# A two-helix minibinder for a PIN-family toxin

The target was a putative PIN-family toxin from a toxin-antitoxin system of Casimicrobium huifangae, possibly a single domain of that protein.

Target sequence: MSSALKRIVFDTSTLVGVLLYPRSAHAQAFRDAIARHQAVASTETMHELVEVLSRPKFDRYRAAADRAEFVRRYAGAVQMVAVIETVNDCRDSKDNKFLALALAAKASAIISSDDDLLVLNPYRDIKVMELAAFAAKSATER

The site was a mostly helical face with adjoining loops. Met46, Val50, Ala68, Val71, Ala75 and Met80 offered nonpolar surface, while Glu44, Glu51, Asp59, Arg67 and Arg72 supplied charges.

Starting binder, 66 residues: DIVQFLKRAFIELLIARFEFRSKIRDNDDDDDDDDEDILKKIDKLLKKLMKLIKKDEKKQAEEARQ

Backbone model:
Amino acid sequence: MSSALKRIVFDTSTLVGVLLYPRSAHAQAFRDAIARHQAVASTETMHELVEVLSRPKFDRYRAAADRAEFVRRYAGAVQMVAVIETVNDCRDSKDNKFLALALAAKASAIISSDDDLLVLNPYRDIKVMELAAFAAKSATER
Amino acid sequence: DIVQFLKRAFIELLIARFEFRSKIRDNDDDDDDDDEDILKKIDKLLKKLMKLIKKDEKKQAEEARQ
């Protein structure tokens, strides 16, 4: 019998929402999910996260130091996964990295609010759903 | 484990680049060629580090199949 943690992929927009609204229900659902499951990332998804959070439009909402600290905390929580094979199944080619990561990690879910990813649910038996839906499902499965 | 060290270094370099670029924007200097050269050097290091990580990941995946 395994008490193995489920492995979960978070897309960049989900993480940005946590950074911008840390007291929101979205952020609480994120913290609950990361406490109960194993978040995974790749060099490609971490690269995108930092690239997005470095954009000047975020300067007025969160100081650069706060954004850097968020990335450091997230990096400390994730298991880094080697992604060797690529896929081209998403309409937005930038989002293929999350699909490839989920396959390599044998993830149980991809958490996203991006319609281009959500339309793919289920992706090769991997659930693709919004954070709120994931949080509601996890609560009923306890 | 060299791969875990390389991945940690990669993430810290990404953050360092971000913090440096944010500092440049706050200083409101027009055109500091030294700052742009530093950014270019960081970008080259990031590319090299990513290539090393991917090479090692591919090598480890190949060895696991044997």

The binder's helix 1 made most of the contacts, and helix 2 lay against the target's Thr43, Glu44 and the loop around Ala82. All structures and binding effects described here were computed, and none was measured. Each mutant was built on the best design so far, the incumbent, and compared with it. Mutations always refer to binder residues.

## The face of helix 1 and its surroundings

Asp26Asn scored level with the starting design, which remained the incumbent. Neither side chain at this helix 1 position kept a steady hold on the target, so removing the charge probably had little to disturb.

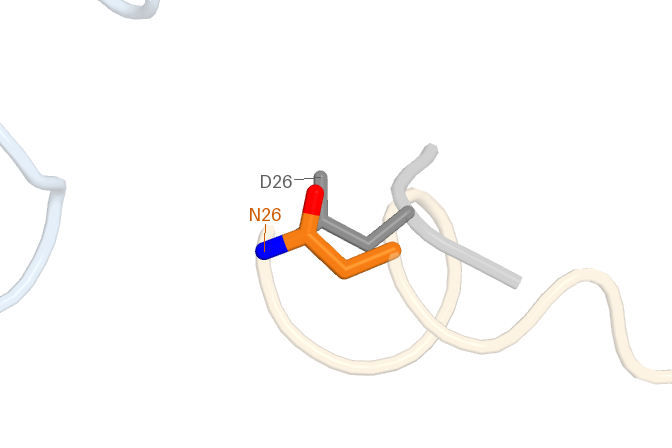
Asp26Asn, with no target residue close enough to draw; in the close-ups, old side chains are gray, new ones orange and target residues blue. Each close-up shows one of several predicted models, with close polar atoms joined by dashes; the text goes by what most predictions agree on, which may be fewer bonds.

Ile15Ala/Glu57Ala brought a large predicted loss and was discarded. Ile15, on helix 1, had packed against the target's Ala68, Val71 and Arg72, and Glu57, on helix 2, against its Ala82. The mutant could not be placed reliably on the target. Shrinking both side chains may have removed too much packing surface, though the cost could not be divided between them.

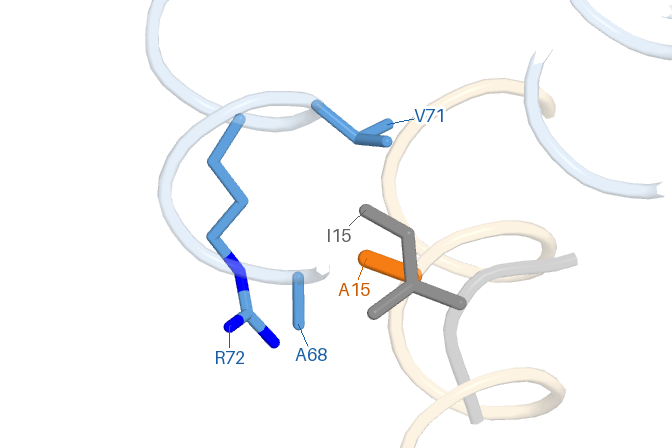
Ile15Ala beside target residues Ala68, Val71 and Arg72.

Phe10Tyr was predicted to strengthen binding and became the incumbent. Phenylalanine had rested on the target's Thr43 and His47, whereas tyrosine packed only on Thr43. Elsewhere, the binder's Arg8 gained a hydrogen bond to the target backbone at Ala75. A ring with a hydroxyl plausibly suited these polar neighbors, but the contacts did not clearly explain the gain.

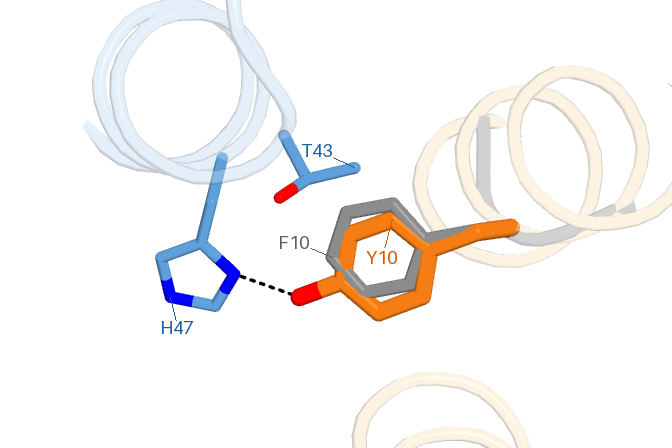
Phe10Tyr with the target's Thr43 and His47.

Glu19Lys/Lys54Ser scored far below the incumbent and was dropped. Lysine at 19 still lay on the target's Ala68, but replaced a salt bridge to its Arg72 with a close pair of positive charges. On helix 2, serine gave up Lys54's salt bridge to the target's Glu44 and made no lasting contact. Either broken charge pair, or both, could have accounted for the loss.

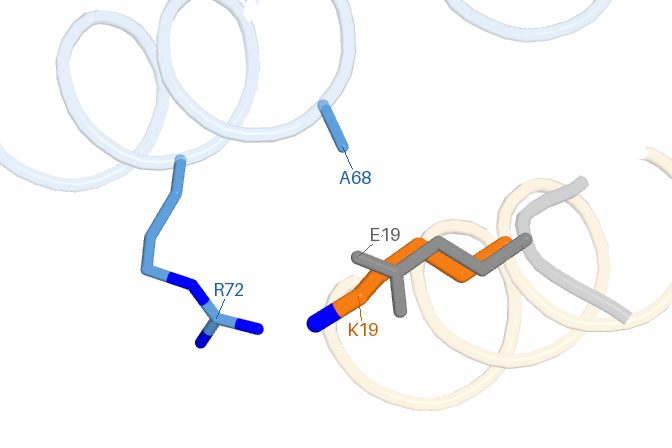
Glu19Lys near the target's Ala68 and Arg72.

## The nonpolar middle of helix 1

Ile15Val left predicted binding essentially unchanged and was not adopted. Valine is one carbon smaller, yet it still reached the target's Ala68, Val71 and Arg72. A branched nonpolar side chain apparently sufficed here, while alanine, in the earlier double mutant, may have been too small.

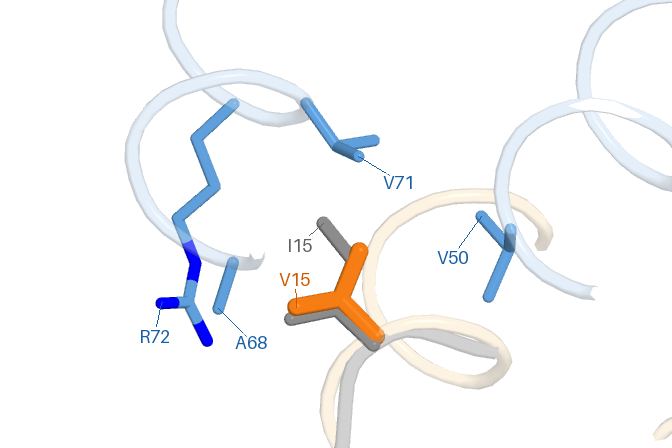
Ile15Val among target residues Val50, Ala68, Val71 and Arg72.

Ile11Asn/Leu14Met was inferior by the score and was set aside. Ile11 had covered the target's Met46, Ala75 and Met80, but asparagine touched only Met46. Methionine at 14 retained the target's His47 and Val50 and added Met46. The binder's Tyr10 also lost its packing on Thr43, while its Glu12 gained packing on Arg72. Placing a polar amide in a greasy patch was the likelier cost, although neither mutation was tested alone.

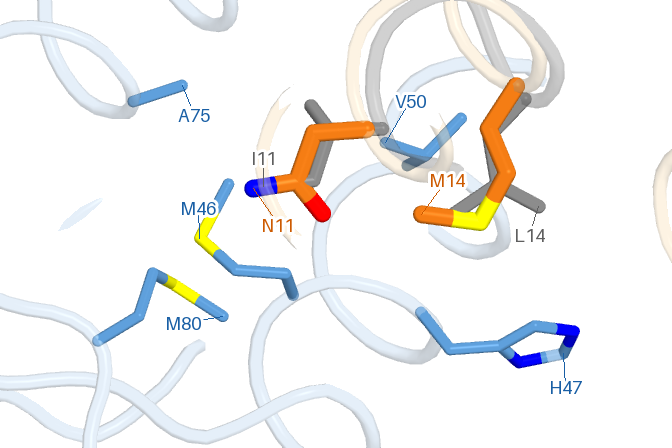
Ile11Asn/Leu14Met with the target's Met46, His47, Val50, Ala75 and Met80.

Ala16Gln/Phe18Leu gave a predicted gain and took over as incumbent, with Tyr10 carried along. Position 16 had no steady target contact before or after. Phe18 had packed on the target's Ser54, Ala64, Arg67 and Ala68; leucine let go of Ala68, kept the others and added Val50 and Leu53. The binder's Arg25 gained a hydrogen bond to the target backbone at Ser54, while Arg8 lost its bond to Ala75. Leucine may have fitted the hollow better than a flat ring, but glutamine's share of the gain remained unknown.

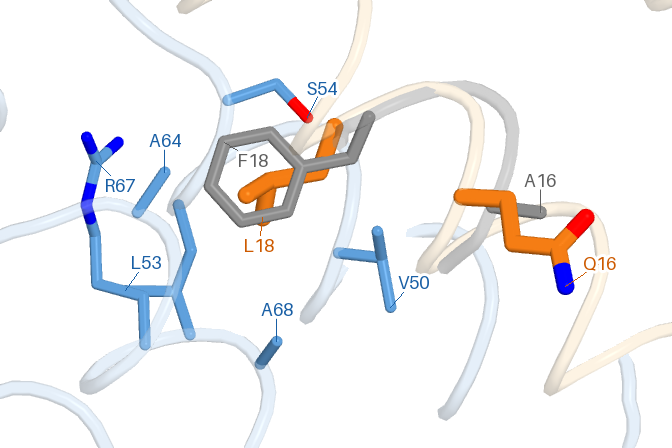
Ala16Gln/Phe18Leu with target residues Val50, Leu53, Ser54, Ala64, Arg67 and Ala68.

## Polar residues along the two helices

Arg65Ala made no appreciable difference to the score, so the incumbent stayed. Near the end of helix 2, neither arginine nor alanine engaged the target steadily, which probably explained the indifference.

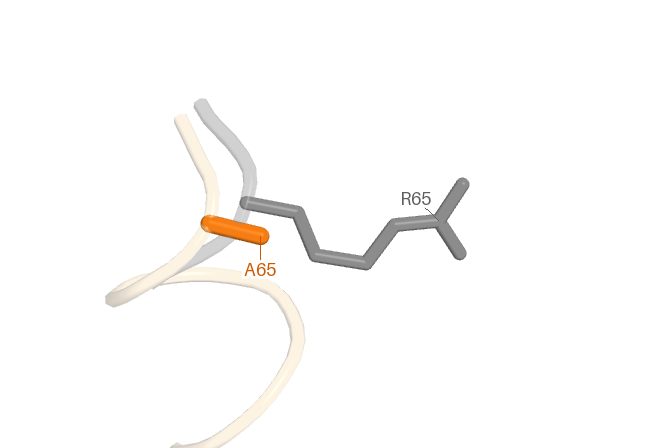
Arg65Ala, with no target residue near enough to be drawn.

Lys7Ile was likewise predicted to be neutral and was not kept. Early in helix 1, both side chains packed against the target's Thr43 and Met80. This suggested that lysine had contributed through its carbon chain more than its charge.

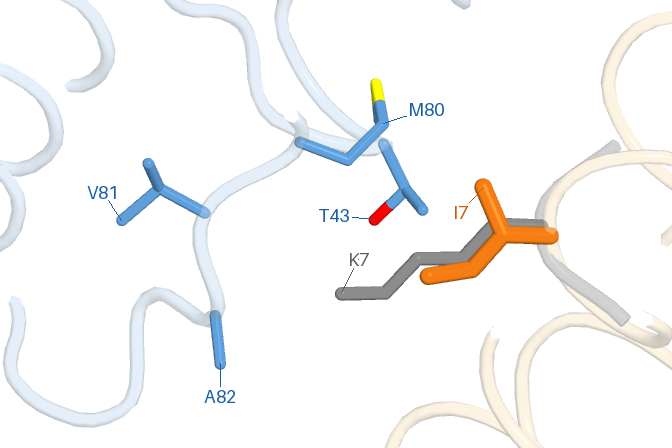
Lys7Ile beside the target's Thr43, Met80, Val81 and Ala82.

Arg17Met/Arg25His was predicted to weaken binding sharply and was rejected. In the incumbent, Arg17 formed a salt bridge with the target's Glu51, and methionine made no steady contact in its place. Arg25, despite lying near the target's positive Arg67, bonded to the Ser54 backbone, packed on Pro56 and paired with Asp59. Histidine only grazed Asp59, and the binder's Leu18 lost contact with Ser54. The two long, positive side chains seemed to have secured this acidic edge of the site.

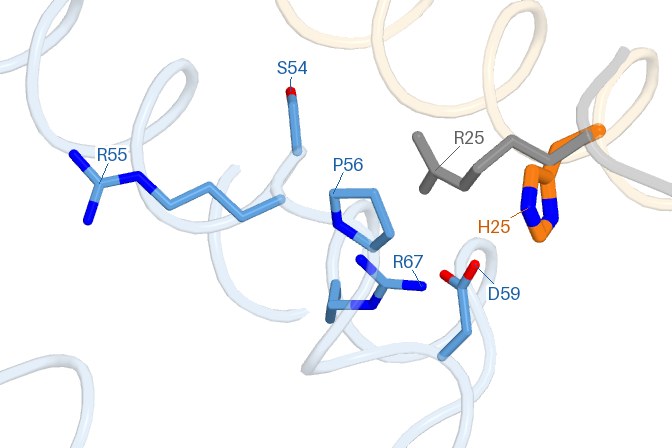
Arg25His with target residues Ser54, Arg55, Pro56, Asp59 and Arg67.

Lys7Gln/Asp26Asn scored on a par with the incumbent and did not replace it. Glutamine preserved the packing on the target's Thr43 and Met80, again suggesting that position 7 needed no charge. Asn26 brushed the target's Asp59, where aspartate had made no steady contact. The binder's Arg8 gained hydrogen bonds to the target backbone at Ala75 and Val78, with no net predicted benefit.

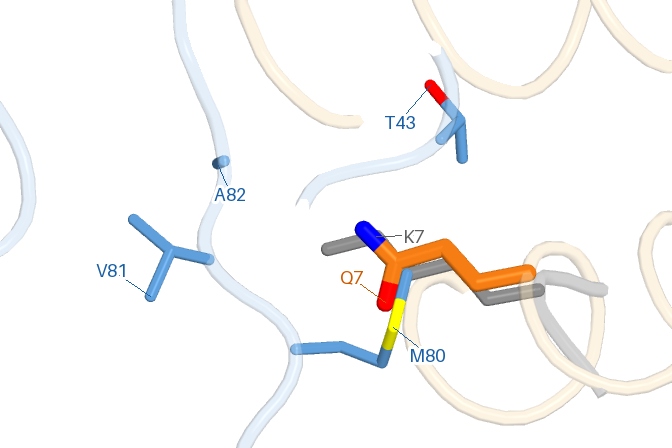
Lys7Gln near the target's Thr43, Met80, Val81 and Ala82.

Leu14Asp produced neither a predicted gain nor a predicted loss, and leucine was retained. Leucine had packed on the target's His47 and Val50. Aspartate kept Val50 and hydrogen-bonded to His47, but sat close to the target's negative Glu51, and the binder's Ile11 lost its contact with Ala75. The new bond may have offset those costs. This tolerance at 14 also hinted that Ile11Asn had been the more harmful half of the earlier pair.

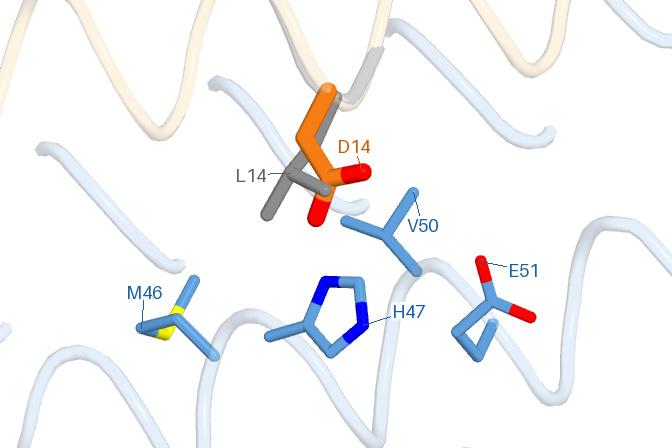
Leu14Asp among the target's Met46, His47, Val50 and Glu51.

## The charged rim and the target's loops

Arg21Lys/Glu57Ala was predicted to diminish binding and was not carried forward. Arg21, on helix 1, had formed a salt bridge with the target's Glu51, whereas lysine merely skimmed Ser54. Position 57 shifted from the target's Ala82 to Ile84. The binder's Lys7, Leu14 and Lys58 gained contacts, but its Tyr10 lost a hydrogen bond to His47 that was present in the incumbent, and its Leu18 and Ile53 came away from Ser54 and Thr43, respectively. Keeping a positive charge had not preserved the bridge, although with so much rearranged, the cause of the loss was uncertain.

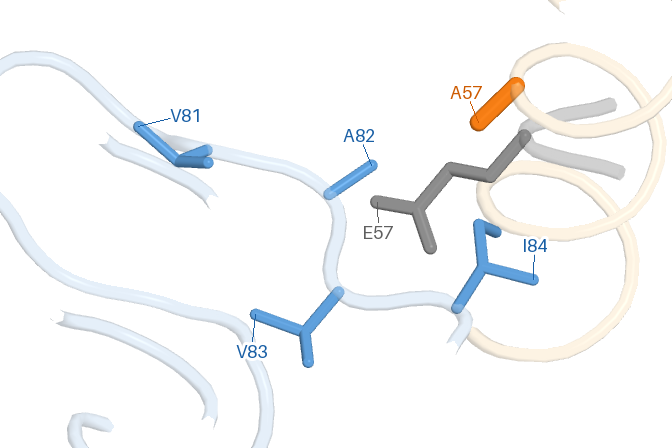
Glu57Ala beside target residues Val81, Ala82, Val83 and Ile84.

Arg25Tyr scored below the incumbent, and arginine stayed. Tyrosine made no steady contact, forfeiting the links to the target's Ser54, Pro56 and Asp59. As a single mutation, it isolated the predicted value of Arg25. Together with the histidine result, it suggested that a ring could not replace arginine's reach and charge, even though it removed a positive neighbor of the target's Arg67.

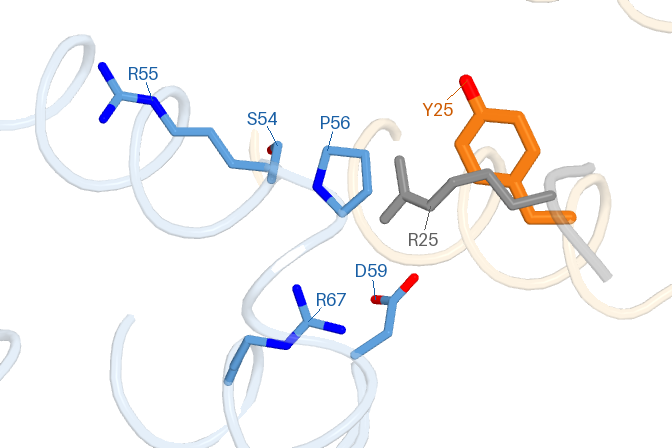
Arg25Tyr with the target's Ser54, Arg55, Pro56, Asp59 and Arg67.

Leu18Pro/Glu19Arg was far inferior by the score and was discarded. The complex could no longer be modelled with confidence, so no new contacts could be assigned. Leu18 had filled the hollow around the target's Val50, Leu53 and Ala64, and Glu19 had paired with its Arg72. Proline lacks the backbone NH that a helix needs, and arginine would be expected to repel Arg72, so either might have unseated helix 1.

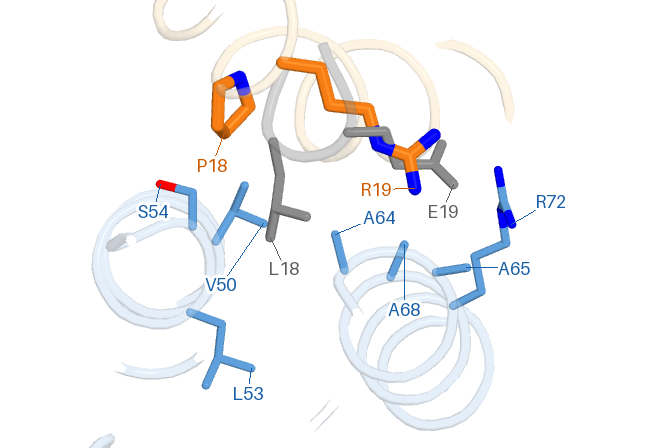
Leu18Pro/Glu19Arg with target residues Val50, Leu53, Ser54, Ala64, Ala65, Ala68 and Arg72.

Glu12Leu/Arg21Asn led to a predicted loss, leaving the incumbent in place. Leucine abandoned Glu12's salt bridge to the target's Arg72 without finding steady packing. Asparagine gave up Arg21's bridge to the target's Glu51 and only grazed Ser54, which the binder's Leu18 no longer touched. Both replacements at 21 had thus lost the same bridge, suggesting that arginine mattered there, though each had come with a second mutation.

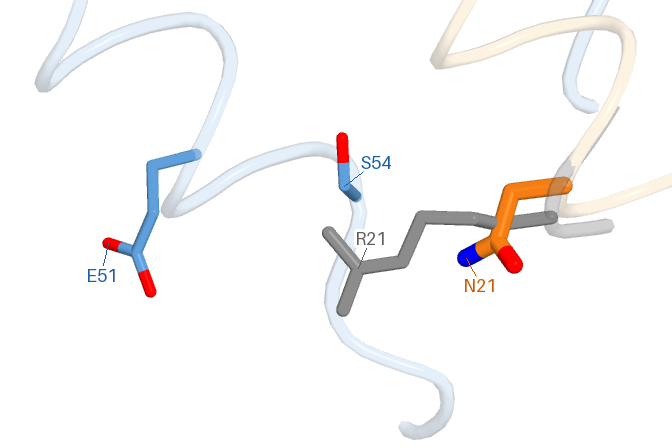
Arg21Asn near the target's Glu51 and Ser54.

Ala61Asp scored about even with the incumbent and was not taken up. Both residues, late in helix 2, packed on the target's Ile84. The binder's Arg8 gained hydrogen bonds to the target backbone at Ala75 and Val78, while its Lys54 lost one at Val83. This peripheral contact was probably exposed enough to tolerate a charge.

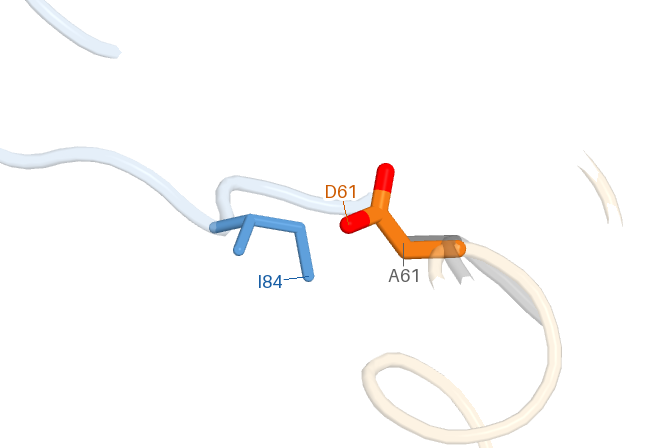
Ala61Asp beside the target's Ile84.

Glu19Trp was predicted to weaken binding and was rejected. Glutamate had packed on the target's Ala68 and paired with its Arg72, while the bulky indole made only glancing contact with Ala64 and Ala65. Lysine, arginine and tryptophan at 19 had all appeared in lower-scoring mutants. This single mutation suggested that giving up glutamate's contacts was costly even without introducing a repelling charge.

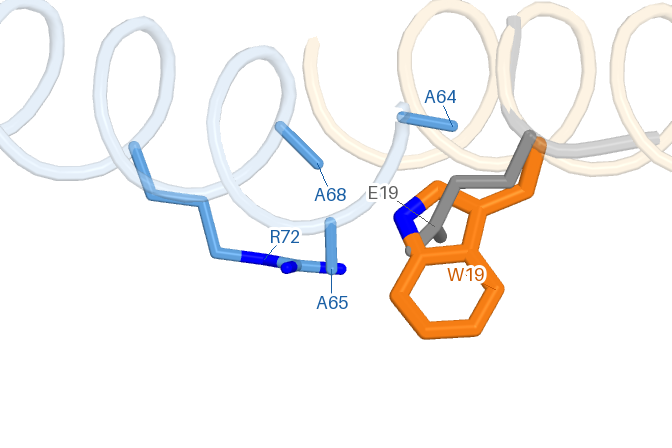
Glu19Trp with the target's Ala64, Ala65, Ala68 and Arg72.

## What the target wanted from a binder

The best design overall was Phe10Tyr/Ala16Gln/Phe18Leu, which scored above the starting binder and had a confidently modelled interface.

Final sequence: DIVQFLKRAYIELLIQRLEFRSKIRDNDDDDDDDDEDILKKIDKLLKKLMKLIKKDEKKQAEEARQ

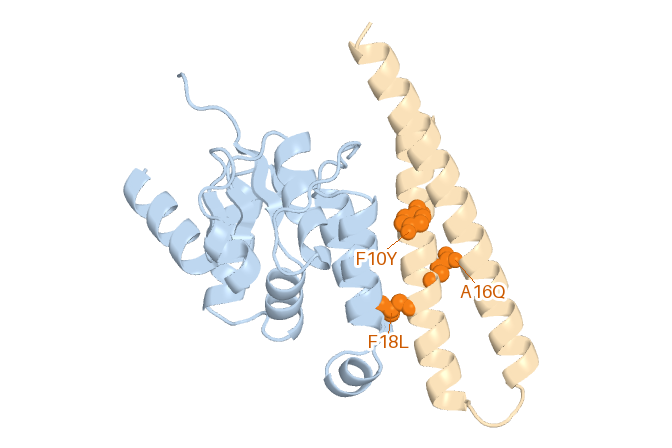
The whole final complex, with the target pale blue, the binder pale orange and the side chains that differ from the start shown as orange spheres.

The predictions favored a nonpolar stripe along binder helix 1: isoleucine at 11 against the target's Met46, Ala75 and Met80, isoleucine or valine at 15 against its Ala68 and Val71, and leucine at 18, adopted together with Gln16, against its Val50 and Leu53. At binder position 10 they preferred tyrosine, which in the final model packed on the target's Thr43 and hydrogen-bonded to its His47.

Around that stripe, they favored complementary charges. Single mutations supported the binder's Glu19 opposite the target's Arg72, and its Arg25 opposite Asp59. Evidence from paired mutations alone pointed to keeping the binder's Glu12 for Arg72, Arg17 and Arg21 for Glu51, and Lys54 for Glu44. Binder positions 7, 14, 26, 61 and 65 accepted certain substitutions without predicted benefit or harm.

The predictions argued against breaking these salt bridges, placing positive charge next to the target's Arg72, or substituting rings for the binder's Glu19 or Arg25. Less certainly, they also disfavored a polar residue at binder position 11, a very small one at 15 and proline within the contacting helix.